# Side-chain changes in a minibinder against a PTS EIIA type-4 domain

The binder covers a largely helical surface of a PTS EIIA type-4 domain-containing protein from Bacillota, where nonpolar side chains lie among charged and polar ones. The structures and binding effects described here all come from computation, and experiments might show otherwise.

Target sequence: MISLLLLSHGSFADGVKQSLNRFYGESVQIDACCLLNEDDPKHFCDRILQIYRLNQPFEGMLILTDLEDGITTDCAAHVAKLFGDVRVVTGLNLKMALEACALRGELDLNTLARRIAHDAAASIRILP

Starting binder, 84 residues: GLNIPEYIRVFDAGYSAAELRAFLEEQLKDKLGEGKEERIKVLGEAAEEFHRAADKNKNFLRAVGLNVFATQALMIADEVEAEN

Predicted complex (target, then binder):
């Protein structure tokens, strides 16, 4: 099963995880890390590494970050560059997180990452 | 103590996590001893030394690299703990 890690500036990732719990209940290997203004970026990266270790064994880790750029994505990208079983999808929204939860037991890491990136972007519409 | 400058040099060279782990294992092989508890203790002490070095390093990427070595030492310790 693919481990999920949600990253955000501020409490957004915690809020997304709380919303996921309403649909799926508390799930193993789904974690959120929120970067606060006072946090040291190198310690934030180390929190990612701690989760990578503590959630073992897994078939991969998919990191979902709030923004295309910034500390959350920089940390995630460095971890994914070093560890071949880690991938990053930026632009976290609730559709992305819900689809990741639904498919992480069925798809491999690369297929899951491509699917949720595409579908999350496609879910954004102007109504009417 | 650990030769922190050498670990930084190896990290700077751009190796994968698997290659960095192999380097760490080679550096520690003569320090681990034979016992399960002794090996876990040495690996834990190495992880602490890497974390301290990372905290002191002003270069963000190098501090991350030192924390990667700390994590790898702890993962090896987890594997040793799980041995029969």
């Amino acid at each position: 099963m693919i481990s999920l890690l949600l990253l955000s500036h501020g409490s957004f990732a915690d809020g997304v995880k709380q919303s996921l719990n309403r649909f799926y209940g508390e799930s193993v290997q789904i974690d959120a890390c929120c970067l606060l203004n006072e946090d040291d970026p190198k310690h934030f990266c180390d929190r990612i590494l701690q989760i990578y270790r503590l959630n073992q064994p897994f078939e991969g880790m998919l990191i979902l970050t709030d923004l295309e750029d910034g500390i959350t994505t920089d940390c995630a990208a460095h971890v994914a560059k070093l560890f071949g079983d880690v991938r990053v999808v930026t632009g976290l929204n609730l559709k992305m997180a819900l689809e990741a939860c639904a498919l992480r037991g069925e798809l491999d890491l690369n297929t899951l990452a491509r699917r949720i990136a595409h579908d999350a972007a496609a879910s954004i519409r102007i109504l009417p | 103590g650990l030769n922190i400058p050498e670990y930084i040099r190896v990290f700077d060279a751009g190796y994968s996590a698997a290659e960095l782990r192999a380097f760490l294992e080679e550096q520690l092989k003569d320090k681990l001893g034979e016992g399960k508890e002794e090996r876990i203790k040495v690996l834990g002490e190495a992880a602490e030394e890497f974390h301290r070095a990372a905290d002191k390093n002003k270069n963000f990427l190098r501090a991350v690299g030192l924390n990667v070595f700390a994590t790898q030492a702890l993962m090896i310790a987890d594997e040793v703990e799980a041995e029969n």

In the starting design, the binder's fourth helix, from F60 to D78, runs along the target surface from P41 and K42 to R53. The binder's second helix meets target L82 and F83, and its third reaches target H43. Each trial makes one mutation in the best design so far and is compared with that design.

## Trial 1: D55L

D55L, in the binder's third helix, brings a large predicted loss. The aspartate hydrogen-bonds to target H43, which a leucine side chain cannot do. The variant has no reliable placement on the target, so the missing bond is a plausible but unconfirmed cause.

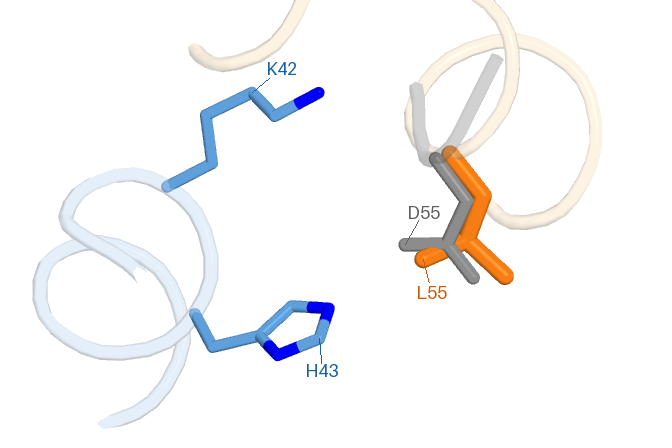
D55L near target K42 and H43, with the old side chain in gray, the new one in orange and target residues in blue. Throughout, dashed lines are the polar contacts of just the one model drawn; the discussion ignores those that don't recur across predictions.

## Trial 2: F60D

With F60D, in the fourth helix, the design is predicted to bind far worse. The phenylalanine lies against target P41, K42, C45 and C75, while the variant's position is uncertain. A short, charged side chain is probably a poor substitute on this mostly nonpolar patch.

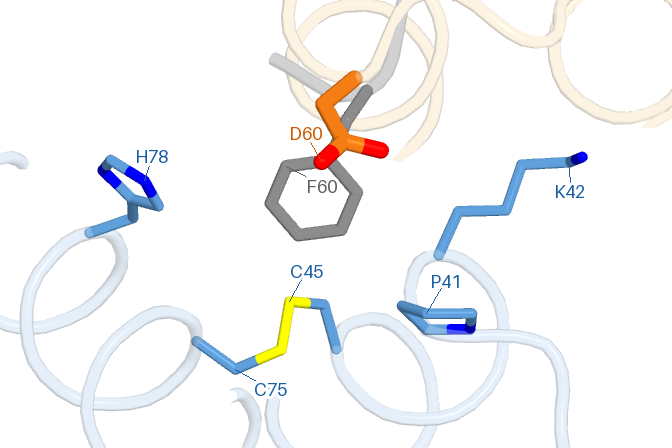
F60D, laid onto the earlier design's pose, with target P41, K42, C45, C75 and H78.

## Trial 3: T71I

T71I, midway along the fourth helix, leaves predicted binding about the same. Isoleucine keeps the threonine's contact with target L49 and adds Q50. Binder F60 also reaches target H78, and binder V68 reaches target F83, but these additions bring no evident benefit, and T71 stays.

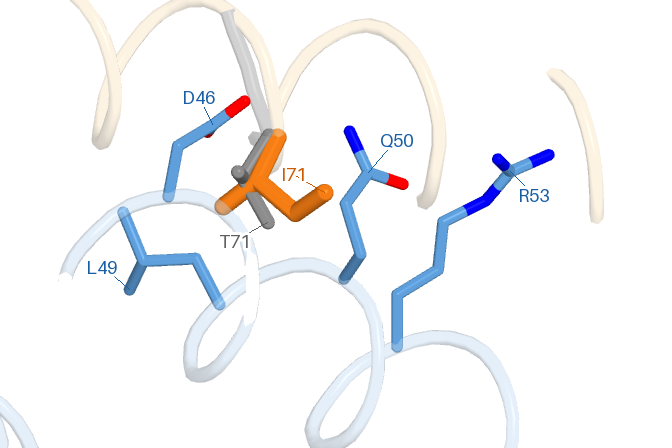
T71I with target D46, L49, Q50 and R53.

## Trial 4: A63R

A large predicted loss follows A63R, in the fourth helix. The alanine sits against target K42, and the arginine variant cannot be placed with confidence. Arginine may be too bulky for the space, and its positive charge could also be unwelcome beside a lysine.

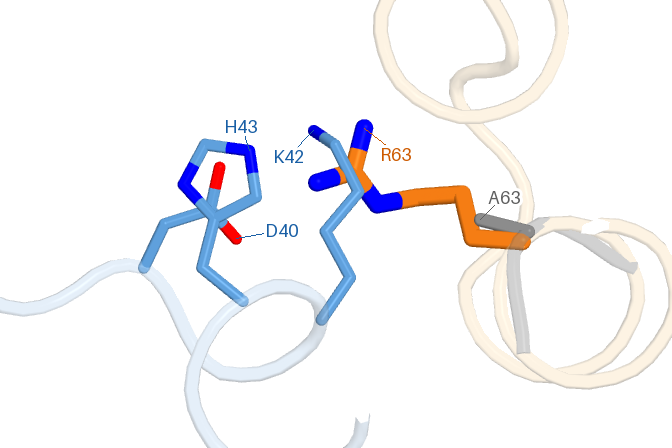
A63R, superimposed on the earlier design's pose, with target D40, K42 and H43.

## Trial 5: T71M

T71M makes essentially no difference to predicted binding. The longer methionine extends from target L49 to Y52, R53 and F83. Binder F60 gains contact with target H78, while binder A17 stops resting against target L82. Position 71 appears to have room for a larger side chain without rewarding it, and the starting design remains the best so far.

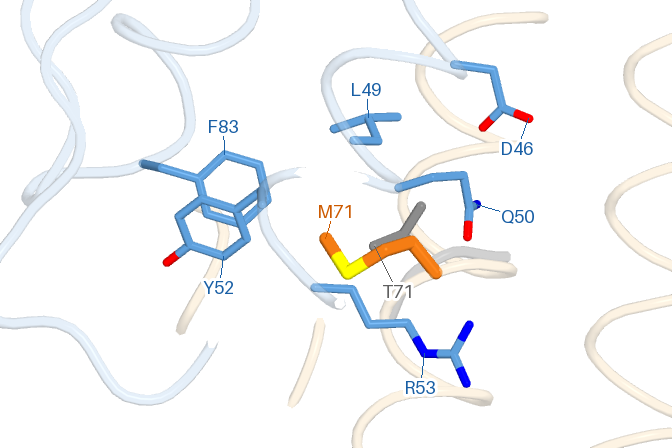
T71M with target D46, L49, Q50, Y52, R53 and F83.

## Trial 6: M75I

The M75I variant, altered later in the fourth helix, is predicted to bind much worse. Both side chains touch target Y52 and R53, so the contacts do not explain the result. The branched isoleucine may fit less well than the flexible methionine.

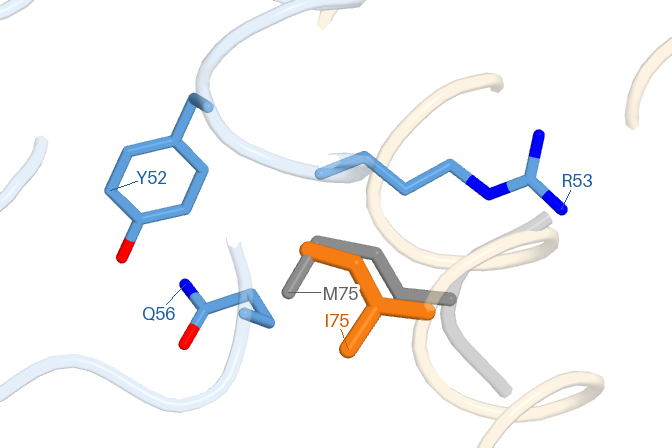
M75I with target Y52, R53 and Q56.

## Trial 7: N67L

N67L, in the fourth helix, gives a predicted gain. The asparagine contacts target D46, whereas leucine lies against both D46 and K42. New hydrogen bonds also appear, from binder H51 to target D46 and, through backbone, between binder N57 and target K42.

Leucine favors helices and can cover the hydrocarbon part of a lysine, so it may help seat the binder while H51 gives D46 a polar partner. The mutation is carried forward.

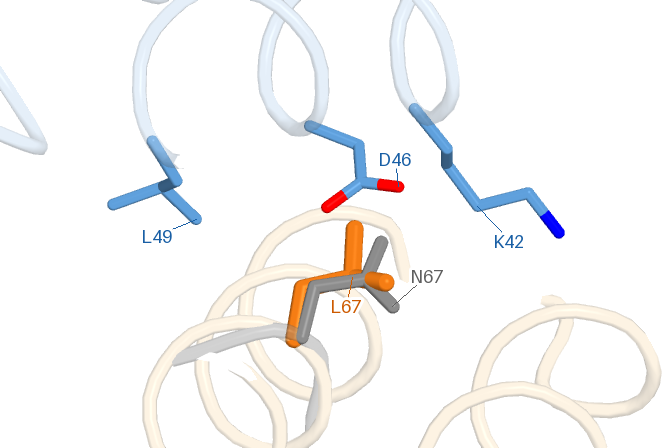
N67L with target K42, D46 and L49.

## Trial 8: A63Y

Introducing A63Y causes a large predicted loss. Tyrosine keeps the alanine's contact with target K42 and adds a hydrogen bond to that residue's backbone. However, binder A54 and N57 lose their backbone hydrogen bonds with K42, and binder F60 leaves target P41. The ring seems to displace its neighbors, at a cost the new bond does not repay.

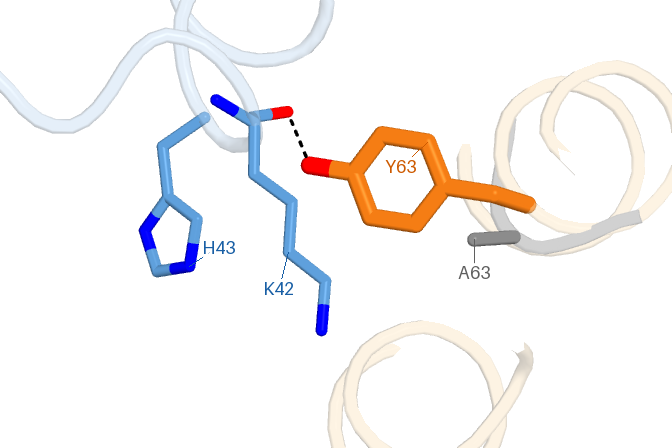
A63Y with target K42 and H43.

## Trial 9: L20W

L20W, in the binder's second helix, is predicted to bind worse. The leucine only grazes target L82, and tryptophan makes fuller contact. Binder V68 also reaches L82, but binder L67 loses touch with target K42. The larger side chain may shift the binder, improving one contact at the expense of another.

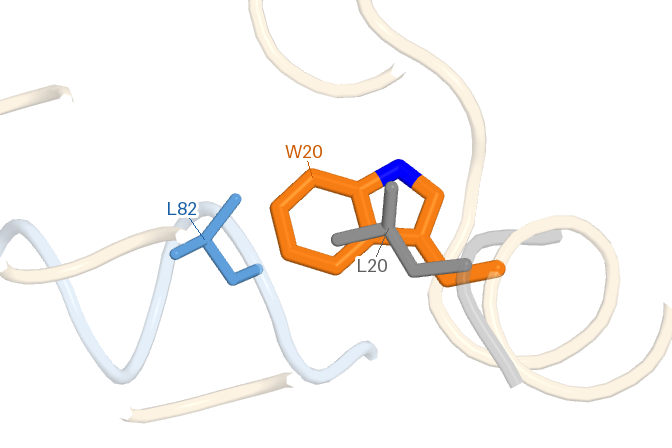
L20W with target L82.

## Trial 10: N57T

Predicted binding is practically unchanged by N57T, in the loop before the fourth helix. Both residues make a backbone hydrogen bond with target K42, which probably explains why the side chain matters little here. N57 is retained.

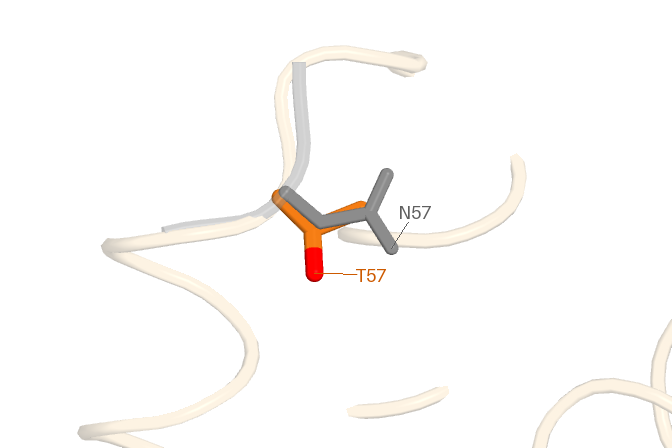
N57T, with no target residue close enough to be drawn.

## Trial 11: D78L

For D78L, late in the fourth helix, the predicted loss is large. The aspartate forms a salt bridge with target R53. Leucine still touches the arginine but cannot pair with its charge, suggesting that nonpolar contact does not replace the ionic interaction.

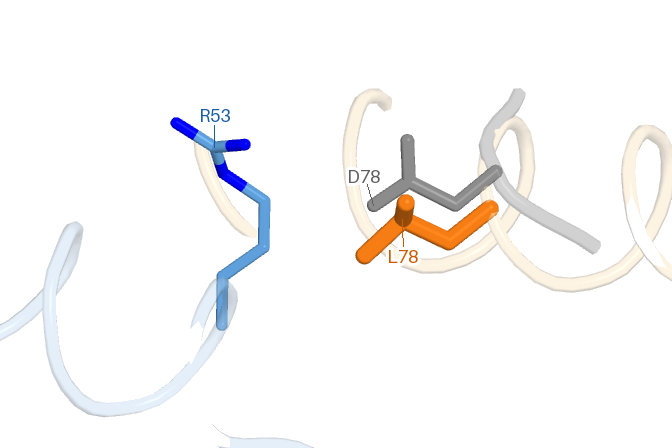
D78L with target R53.

## Trial 12: V64F

With V64F, in the fourth helix, the design is predicted to bind better. Valine contacts target C45, while the phenylalanine ring spans C45, L49, H78 and V79. Binder L20 and V68 also settle against target L82, although binder A17 loses its backbone-to-backbone hydrogen bond with that residue.

The ring probably fills a largely hydrophobic hollow between target helices that valine is too small to occupy fully. V64F joins N67L in the best design so far.

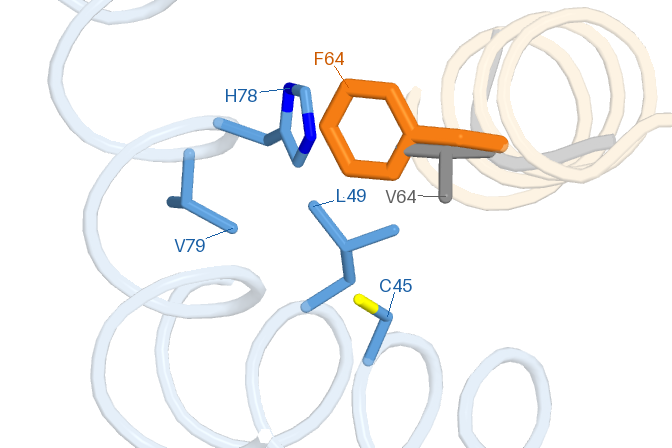
V64F with target C45, L49, H78 and V79.

## Trial 13: L20F

L20F results in a predicted loss. The binder's leucine now rests against target L82, and phenylalanine simply does the same, so the contacts offer no explanation. Together with L20W, this suggests that an aromatic ring suits the position less well than leucine.

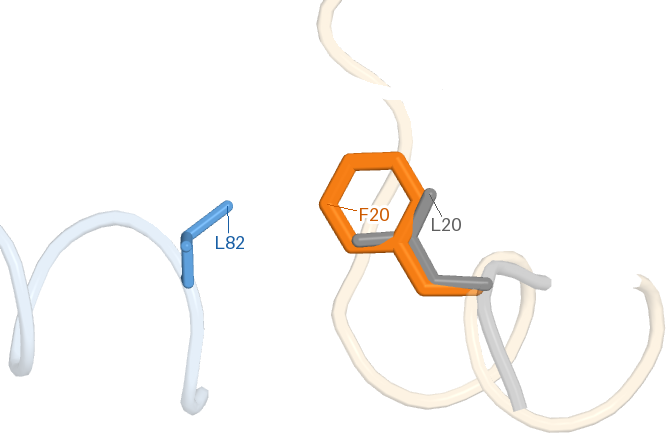
L20F with target L82.

## Trial 14: A63H

The design carrying A63H is predicted to bind far worse. Alanine fits against target K42, but with histidine the binding arrangement becomes uncertain. Arginine, tyrosine and histidine differ in chemistry yet are all much larger than alanine, which points to crowding as the shared problem.

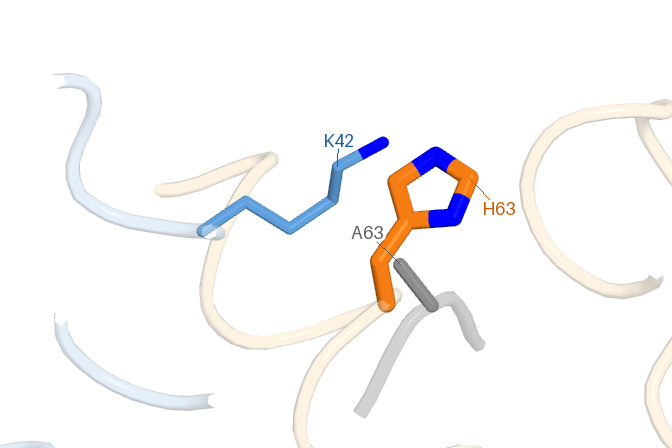
A63H with target K42.

## Trial 15: L67E

L67E produces a large predicted loss. The leucine touches target K42 and D46, whereas glutamate keeps only D46 and brings a negative charge close to it. The hydrogen bond from binder H51 to D46 also disappears. Repulsion between the acidic side chains is a likely cause.

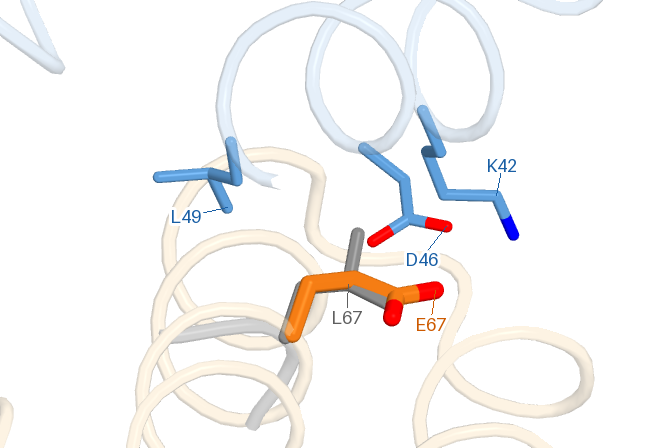
L67E with target K42, D46 and L49.

## Trial 16: L67P

L67P is predicted to bind much worse. It removes the leucine that covers target K42 and D46, and no dependable model of the complex results. Proline lacks the backbone amide hydrogen needed within a helix, so it may distort the binder's main contact helix.

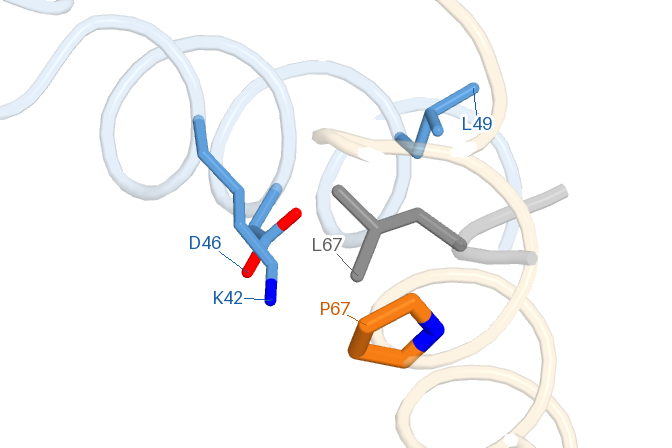
L67P with target K42, D46 and L49.

## Trial 17: T71S

A predicted loss accompanies T71S. In the best design so far, the threonine contacts target L49 and hydrogen-bonds to Q50. Serine lacks that bond and only brushes L49 and R53, while binder M75 loses contact with target Q56. Since isoleucine and methionine were tolerated in the starting design, enough bulk to reach L49 may matter more than the hydroxyl group.

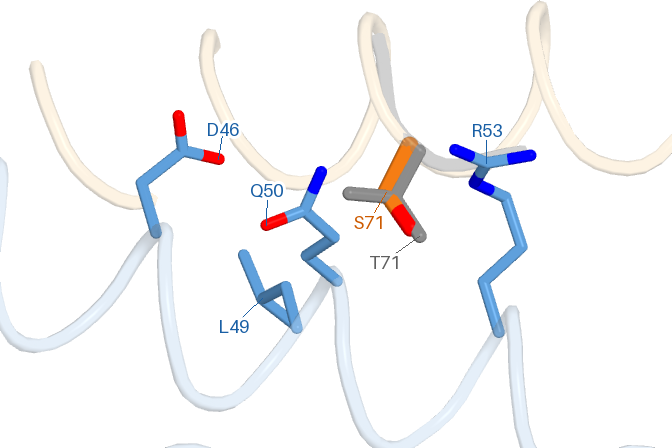
T71S with target D46, L49, Q50 and R53.

## Trial 18: F64D

F64D leads to a large predicted loss. The ring that meets target C45, L49, H78 and V79 is gone, and the variant's position on the target is unresolved. Aspartate would be expected to leave the hollow underfilled and to put a charge in nonpolar surroundings.

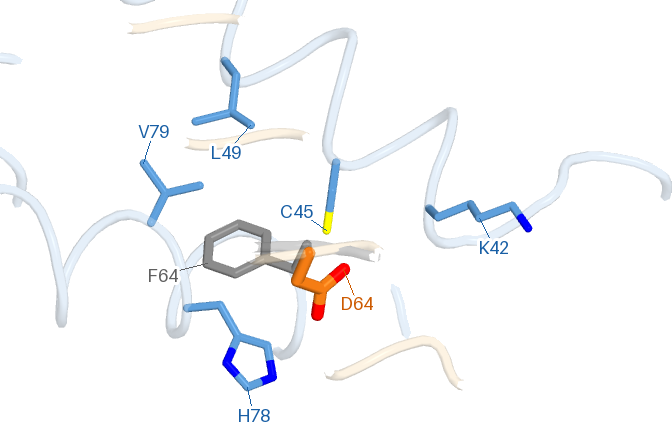
F64D, overlaid on the earlier design's pose, with target K42, C45, L49, H78 and V79.

## Trial 19: L20R

With L20R, the design is predicted to bind far worse. Arginine keeps the leucine's contact with target L82 and hydrogen-bonds to its backbone. Binder F64 gains contact with L82, and binder V68 and Q72 reach target F83. Meanwhile, binder A17 and V68 lose their nonpolar contacts with L82, and binder D55 loses its hydrogen bond to target H43. Accommodating the long, charged side chain may unsettle the wider interface.

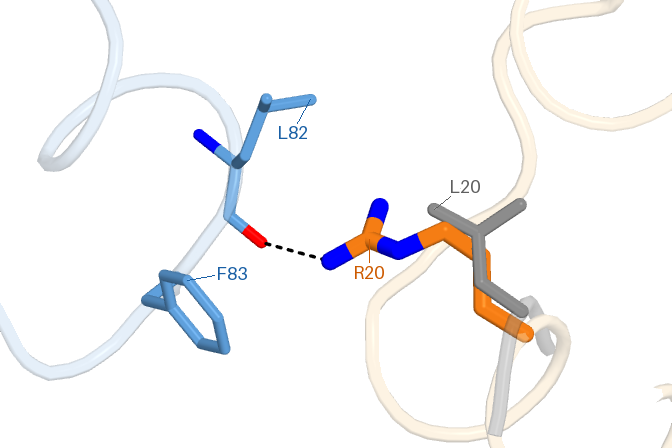
L20R with target L82 and F83.

## The final design

The best design overall carries N67L and V64F. It is predicted to bind far better than the starting design, and its interface is modelled with confidence.

Final binder: GLNIPEYIRVFDAGYSAAELRAFLEEQLKDKLGEGKEERIKVLGEAAEEFHRAADKNKNFLRAFGLLVFATQALMIADEVEAEN

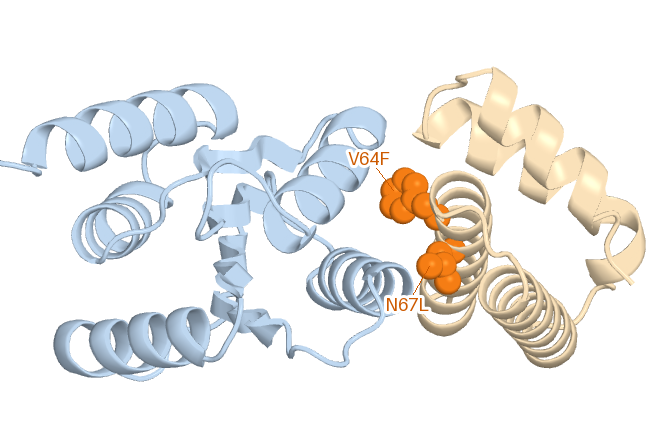
The whole final complex, with the target in pale blue, the binder in pale orange and the side chains that differ from the start as orange spheres.

## What the predictions favor against this target

The predictions favor a binder helix with a hydrophobic face along the target. Phenylalanine suits binder position 60, against target P41, K42, C45 and H78, and position 64, against target C45, L49, H78 and V79. Leucine suits binder position 67, beside target K42 and D46, and position 20, beside target L82. Methionine is preferred to isoleucine at binder position 75. Position 71 appears to need at least the bulk of threonine, and position 63 a side chain as small as alanine.

Polar partners flank this face, with binder D55 paired to target H43 and binder D78 to target R53. Leucine at either position brings a large predicted loss. The final model also has a hydrogen bond from binder H51 to target D46, though H51 is never varied.

The predictions argue against acidic residues at binder positions 60, 64 and 67, proline at 67, bulky residues at 63, serine at 71, and aromatic residues or arginine at 20. An added contact or hydrogen bond is not enough in itself, particularly when existing interactions are lost to make room for it.